# Substitutions in a minibinder against ribosome-binding factor A

The starting design was a 75-residue minibinder that used its second helix, its strands and a connecting loop to sit against ribosome-binding factor A from Fervidobacterium nodosum. All structures and effects on binding described here came from computation rather than measurement.

Target sequence: MKQEYKLKMLESEIRKVLSEALMEMKDPNIDPMKSLITISRVEVSKDKRYADVYVSVLGDEAKRKDVVNYFEQKKGYFRTYVAKNIRMYTAPELRFKEDKGIEATVRIGQLLDSIKESQKGDDNK

Starting design: RREKIKKFKRLARKAAKSGSLKDMKKAAQSMADEDDYMYLVIKGDIFAAATVDKDYDPVAIVAISKSGKLSIYVQ

Predicted starting complex, target first:
Amino acid sequence: MKQEYKLKMLESEIRKVLSEALMEMKDPNIDPMKSLITISRVEVSKDKRYADVYVSVLGDEAKRKDVVNYFEQKKGYFRTYVAKNIRMYTAPELRFKEDKGIEATVRIGQLLDSIKESQKGDDNK
Amino acid sequence: RREKIKKFKRLARKAAKSGSLKDMKKAAQSMADEDDYMYLVIKGDIFAAATVDKDYDPVAIVAISKSGKLSIYVQ
Repeated sequence: MKQEYKLKMLESEIRKVLSEALMEMKDPNIDPMKSLITISRVEVSKDKRYADVYVSVLGDEAKRKDVVNYFEQKKGYFRTYVAKNIRMYTAPELRFKEDKGIEATVRIGQLLDSIKESQKGDDNK
Repeated sequence: RREKIKKFKRLARKAAKSGSLKDMKKAAQSMADEDDYMYLVIKGDIFAAATVDKDYDPVAIVAISKSGKLSIYVQ
């Protein structure tokens, strides 16, 4: 209960810090793609040794895989950034995973359609 | 909650002026709690930054069309 809440706060903090690390990274190989990349969520293991980082990317499957591979190649940079920006005894080892966002895309898309129909009604009022 | 929504709407209007995905993500992130997830979505000519809960129900959306039309949602 108290440990579960602290773990959820750590996961949220890591997500924010990794998003900042991406924006601050200066690398021509990733710079043009940064805006298309989202750190969607982070899951920290109960022993805090590992953090699974789910990365979503606007683009086709090949682009998503390339981005995840790039993050794995640079995981030392990201882990160091976490260690410097979050007070903790030992920063977890990062494991980057593709997030296709299929269910999120469906749910968001359905709501966007609903907003469009509502705006049509408002225009006619 | 109301002050959070006011900040969200302010950030969303800034995103519409800039047209940047970075600003859209910042707006959506301002509504995120500890259990919420972040996504970018394309649907047709609309780009959207969204915060969803653990069940993928939308919490906040900032959507901008290619023509620059802003649409927002907040739960």

The binder's first strand ran through the middle of the site. Its Met38 paired backbone to backbone with target Ser40, its Tyr39 hydrogen-bonded to target Asp99, and its Leu40 and Ile42 met target Leu58. On one side, binder Val41, Ala50, Val52, Pro58, Ile61 and Tyr73 covered a hydrophobic stripe formed by Ile108, Leu111 and Ile115 of the target's C-terminal helix. On the other, Lys25 of the binder's second helix hydrogen-bonded to the target backbone at Lys34, Ser35 and Ile37.

Each variant was made from, and compared with, the working design, meaning the best design up to that point.

## A63P

A63P was predicted to be strongly deleterious. Ala63, in the binder's third strand, had only grazed target Leu112, yet the variant could not be placed reliably on the target. Proline lacks an amide hydrogen and restricts the backbone, so damage to the binder's sheet was a likelier cause than loss of that small contact.

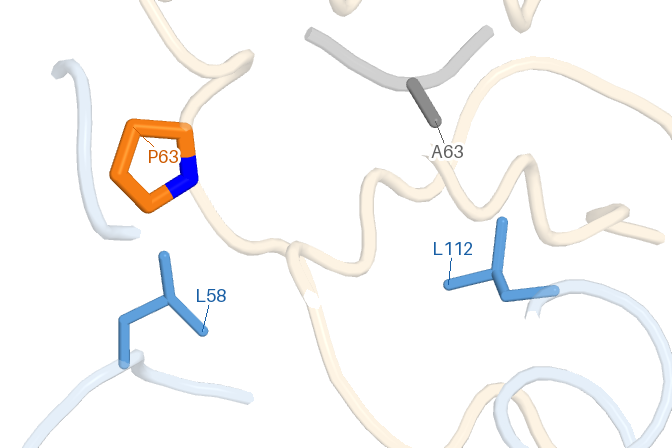
A63P overlaid on the earlier design's pose, with the old side chain in gray, the new one in orange, and target Leu58 and Leu112 in blue. Here and below, any dashes link polar atoms that lie close in one sampled model; the discussion ignores those that don't recur across predictions.

## L21P/Y56E

This pair was also predicted to be highly deleterious. Leu21 of the binder's second helix had rested on target Ser35, and loop residue Tyr56 on target Glu103 and Ala104. The variant gave no dependable binding geometry. Proline may have disturbed the helix, or glutamate may have been repelled by target Glu103, but the two effects could not be separated.

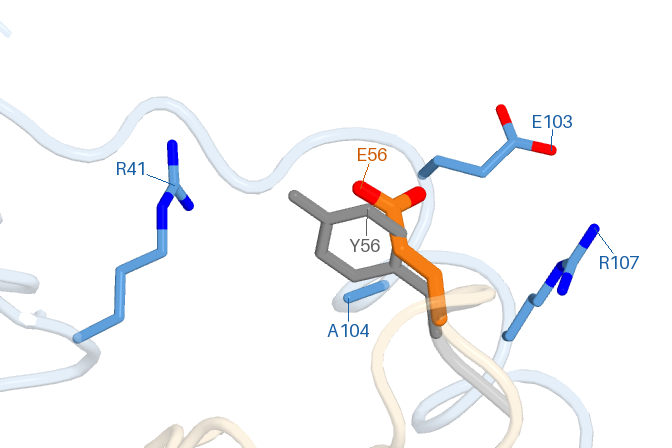
Y56E with target Arg41, Glu103, Ala104 and Arg107.

## Q29M

The prediction for Q29M was neutral. Gln29, in the binder's second helix, had lightly touched target Arg15 and Lys16, and methionine made similarly faint contact with target Lys16 and Ser19. An uncharged side chain apparently did little for this basic patch. New contacts from binder Glu34 to target Lys8 and from the binder's Asp36 backbone to target Arg15 brought no net gain.

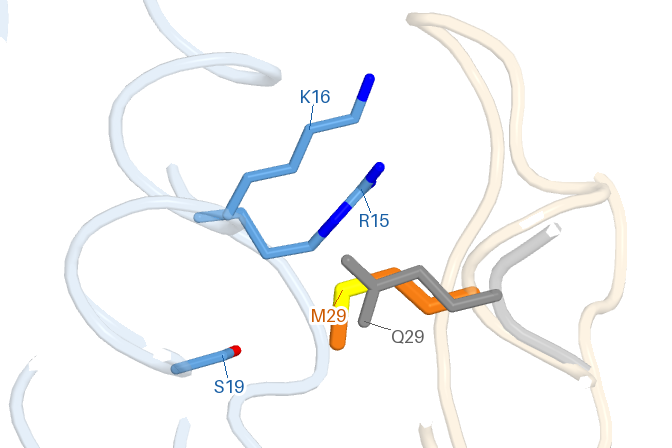
Q29M beside target Arg15, Lys16 and Ser19.

## D55Q

D55Q was likewise predicted to be neutral. This binder loop position only brushed target Glu103 and Arg107 with either side chain, which probably explained why its charge mattered little. Elsewhere, target Lys8 gained a contact with binder Glu34 but also lay near the like charge of binder Lys54.

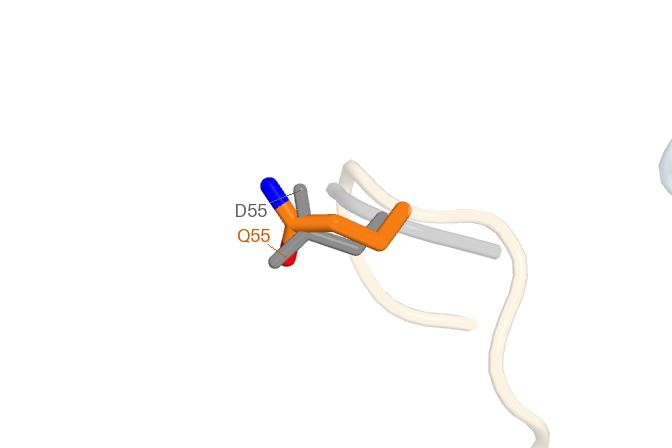
D55Q, with no target residue near enough to be drawn.

## V41Y

V41Y had a neutral predicted effect. Val41, in the binder's first strand, had contacted target Thr105 and Ile108. Tyrosine extended that reach to target Gly109 and Leu112, the latter also met by binder Ile61. However, binder Lys43 lost its hold on target Gly109 and its salt bridge to target Asp113, so the gains and losses may have cancelled.

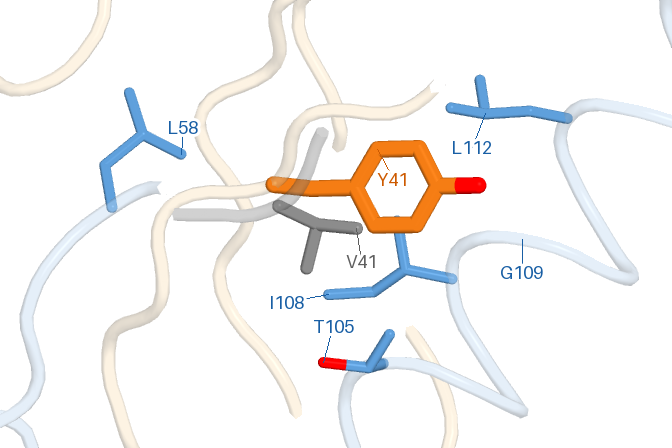
V41Y among target Leu58, Thr105, Ile108, Gly109 and Leu112.

## Q29D

Q29D was predicted to be beneficial, and the variant became the working design. Where binder Gln29 had made only glancing contacts, aspartate formed a salt bridge with target Arg15 and lay against target Lys16. Binder Glu34 also met target Lys8, as it had in two neutral variants. Since methionine at position 29 had not helped, charge complementarity was the most plausible source of the gain.

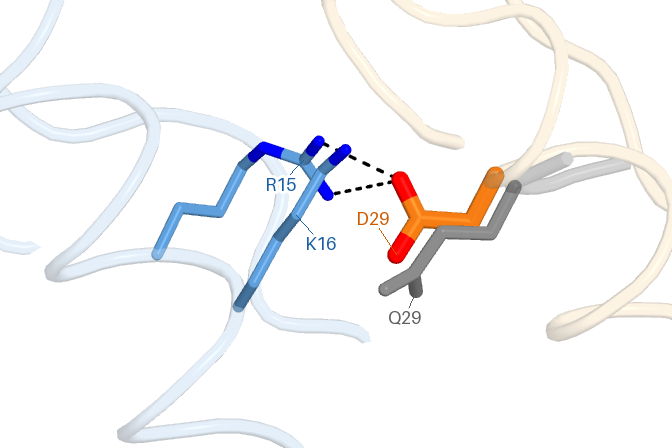
Q29D with target Arg15 and Lys16.

## Y37S

A neutral effect was predicted for Y37S. Tyr37, in the binder's first strand, had leaned on target Arg41, whereas serine scarcely reached target Ser40 and Arg41. Either the ring contributed little or new contacts made up for it: binder Met38 with target Thr38, the binder's Asp55 backbone with target Arg107, and binder Tyr73 with target Ile115.

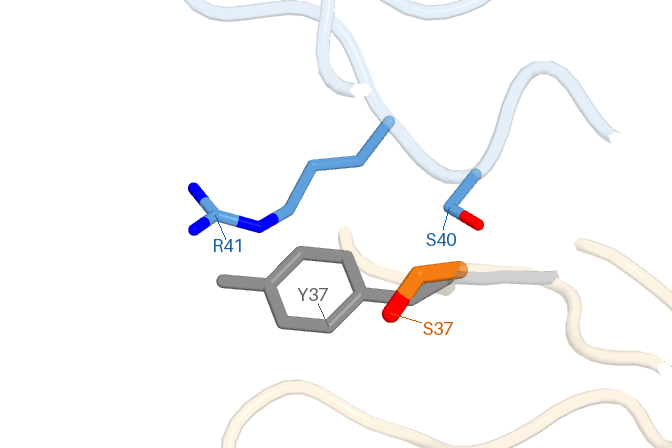
Y37S next to target Ser40 and Arg41.

## K22E

The charge reversal K22E was predicted to be beneficial and joined Q29D in the working design. Both lysine and glutamate at this position in the binder's second helix rested on target Met23, so the contacts did not explain the gain. One possibility was that removing a positive charge eased repulsion from the nearby target Lys34.

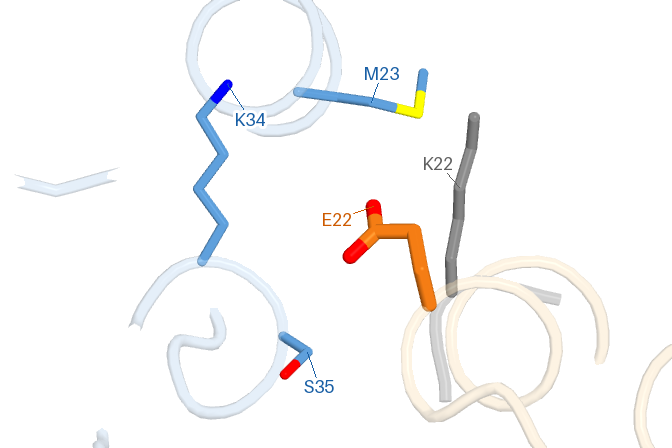
K22E with target Met23, Lys34 and Ser35.

## E22N/Y37W

Together, E22N and Y37W were predicted to be neutral, and neither was retained. Binder Asn22 kept the contact with target Met23 and added one with target Ser35, while binder Trp37 lay on target Arg41 as tyrosine had. This suggested that losing lysine at position 22 mattered more than gaining an acid, although opposing effects of the two substitutions could not be excluded.

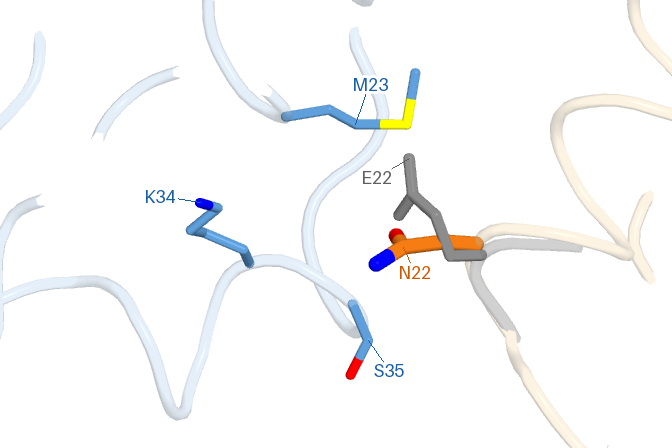
E22N with target Met23, Lys34 and Ser35.

## E34L

E34L was predicted to be neutral. Leucine in this binder loop touched the same target residues as glutamate had, Tyr5, Lys8 and Met9, and binder Asp35 came near the like charge of target Glu11. Greater hydrophobicity seemed to offer no net advantage against this partly polar helix surface.

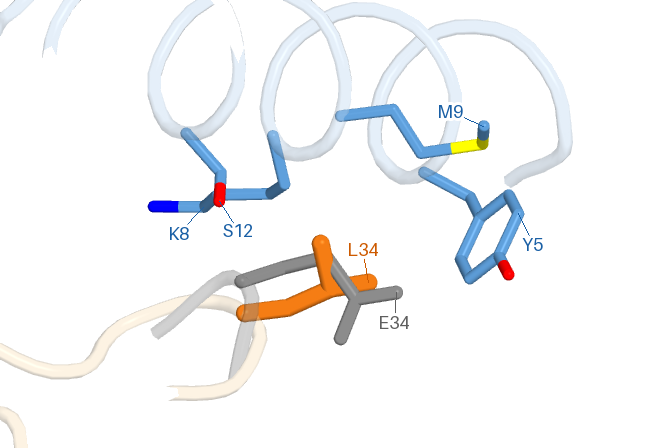
E34L beside target Tyr5, Lys8, Met9 and Ser12.

## Y37E

The predicted effect of Y37E was strongly deleterious. Binder Glu37 preserved the tyrosine's contact with target Arg41 and even added a salt bridge to it, but also sat close to target Asp99. A hydrogen bond from binder Ser71 to target Gln119 disappeared as well. Because serine and tryptophan had been tolerated here, the likely problem was a negative charge beside target Asp99, the hydrogen-bond partner of binder Tyr39.

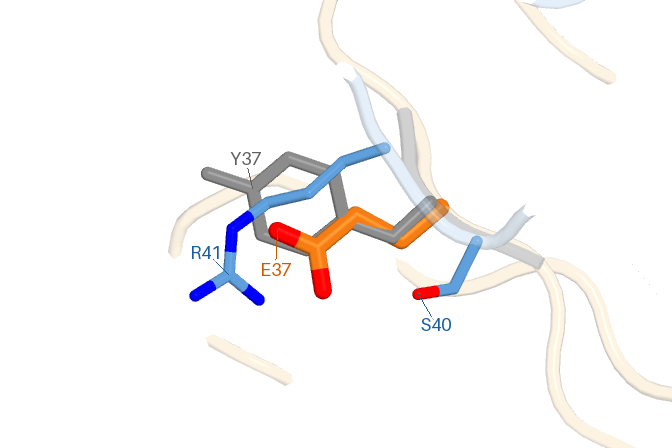
Y37E next to target Ser40 and Arg41.

## K43Y/I61L

K43Y/I61L was predicted to be beneficial, and both substitutions were carried forward. In the binder's first strand, Lys43 had hydrogen-bonded to the backbone of target Gly109 and formed a salt bridge with target Asp113. Tyrosine instead lay across target Gly109, Leu112 and Asp113, hydrogen-bonding to the aspartate. In the binder's third strand, Leu61 reached target Leu111 and Leu112, where isoleucine had met only Leu111.

Elsewhere, binder Met38 gained contact with target Thr38, while binder Leu40, Ala48 and Val52 lost contact with target Leu36, Leu112 and Ile108, respectively. Closer coverage of the target helix around Gly109 and Leu112 may have outweighed these losses, but neither substitution could be credited alone.

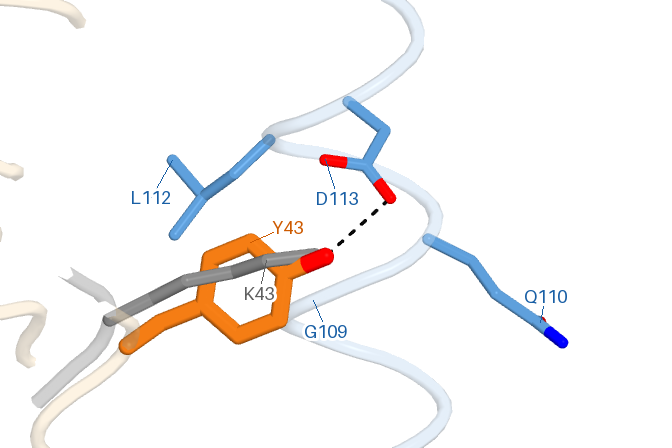
K43Y with target Gly109, Gln110, Leu112 and Asp113.

## A32D/Y56H

This combination was predicted to be severely deleterious. Binder loop residue Ala32 had skimmed target Arg15 and Lys16, and aspartate formed a salt bridge with that arginine. Binder His56 retained the tyrosine's contacts with target Glu103 and Ala104, while binder Tyr39 lost contact with target Ser56. These changes did not readily explain so large an effect. Binder Asp32 may have competed with Asp29 for the same arginine, or histidine may have filled the tyrosine's place poorly.

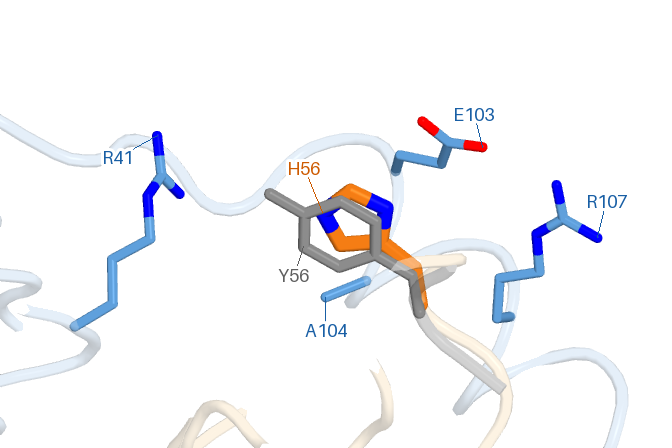
Y56H with target Arg41, Glu103, Ala104 and Arg107.

## F47G

F47G was predicted to be deleterious. Phe47, in the binder's second strand, had rested against target Leu58, and glycine made no lasting contact with the target. Binder Met38 also lost target Thr38, and new contacts from binder Ile46 and Val52 to target Leu112 and Ile108 did not compensate. Removing the ring probably uncovered hydrophobic surface, and the flexible glycine may have loosened the strand.

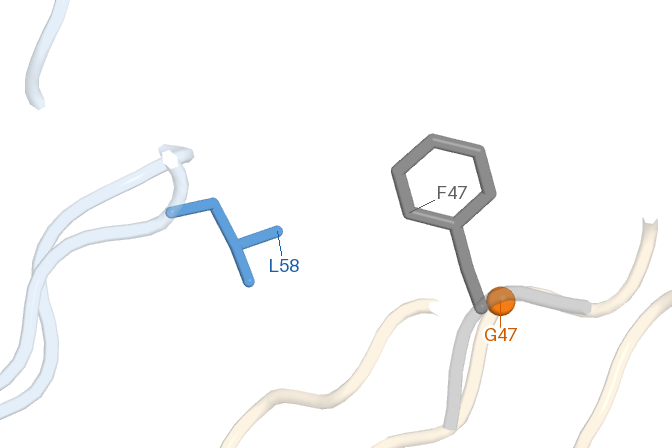
F47G beside target Leu58.

## Y43R/Y56N

A strongly deleterious effect was predicted for Y43R/Y56N. Binder Arg43 still touched target Gly109 and Leu112, but replaced the tyrosine's hydrogen bond to target Asp113 with a salt bridge and bonded to the Gly109 backbone. Binder Asn56 stayed against target Glu103 and Ala104 and added a hydrogen bond to the glutamate. Binder Leu40, Ala48 and Val52 recovered their earlier contacts, but a hydrogen bond from the binder's Met38 backbone to target Ser40 was lost. That loss, or the removal of either aromatic ring, could have outweighed the new polar contacts.

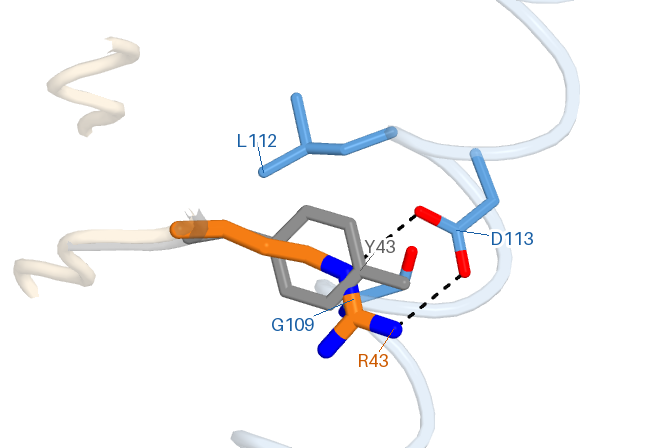
Y43R with target Gly109, Leu112 and Asp113.

## D57W

D57W was predicted to be neutral and was not kept. Binder loop residue Asp57 had formed a salt bridge with target Arg107, and tryptophan lay against the same arginine. An indole ring can associate favorably with arginine, so one interaction may simply have replaced another of similar value.

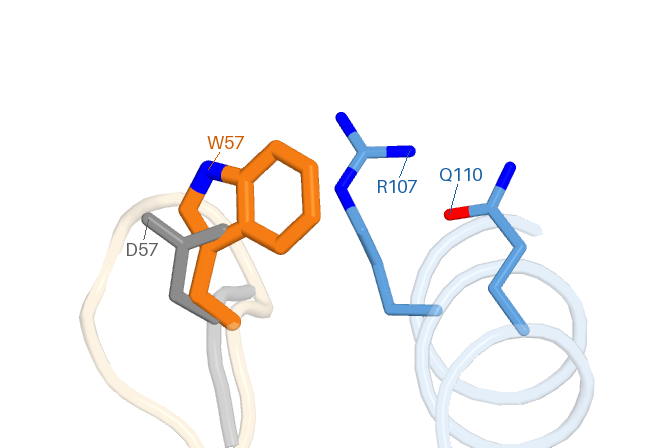
D57W near target Arg107 and Gln110.

## K22E/Q29D/K43Y/I61L

The best design overall carried K22E, Q29D, K43Y and I61L. Together these were predicted to be highly beneficial relative to the starting design, and the interface was modelled with confidence.

Final design: RREKIKKFKRLARKAAKSGSLEDMKKAADSMADEDDYMYLVIYGDIFAAATVDKDYDPVALVAISKSGKLSIYVQ

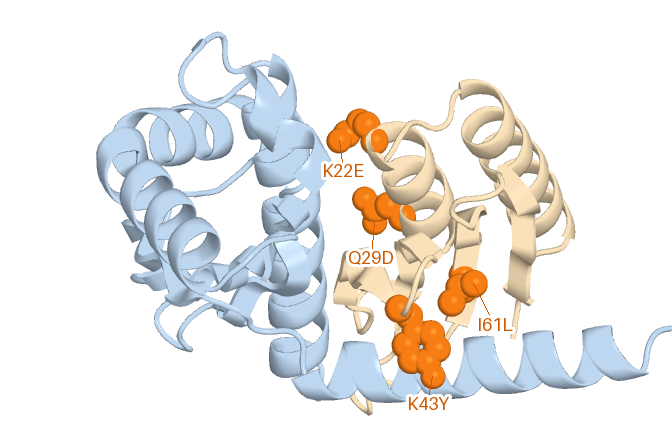
The final complex, with the target in pale blue, the binder in pale orange, and side chains that differ from the start as orange spheres.

The predictions favored a binder anchored by its first strand, with the Met38 backbone paired to target Ser40, Tyr39 bonded to target Asp99, and hydrophobic residues at positions 40, 42 and 47 around target Leu58. Of these, only position 47 was varied, and it preferred phenylalanine to glycine. Along the target's C-terminal helix, they favored nonpolar coverage of Ile108, Leu111 and Leu112, with binder Tyr43 and Leu61 as a pair. In the binder's second helix, they favored aspartate at position 29 opposite target Arg15 and glutamate over lysine at position 22, while the unvaried Lys25 held the target backbone.

Binder positions 34, 41, 55 and 57 tolerated the replacements tried, and position 37 accepted small or aromatic side chains. The predictions disfavored an acid at position 37, near target Asp99, and proline in the binder's third strand, with proline in its second helix also suspect. Keeping binder Tyr56 appeared prudent, since every variant lacking it fared much worse, although each also carried a second substitution. A new salt bridge was not enough to improve predicted binding, and its value appeared to depend on the charges around it.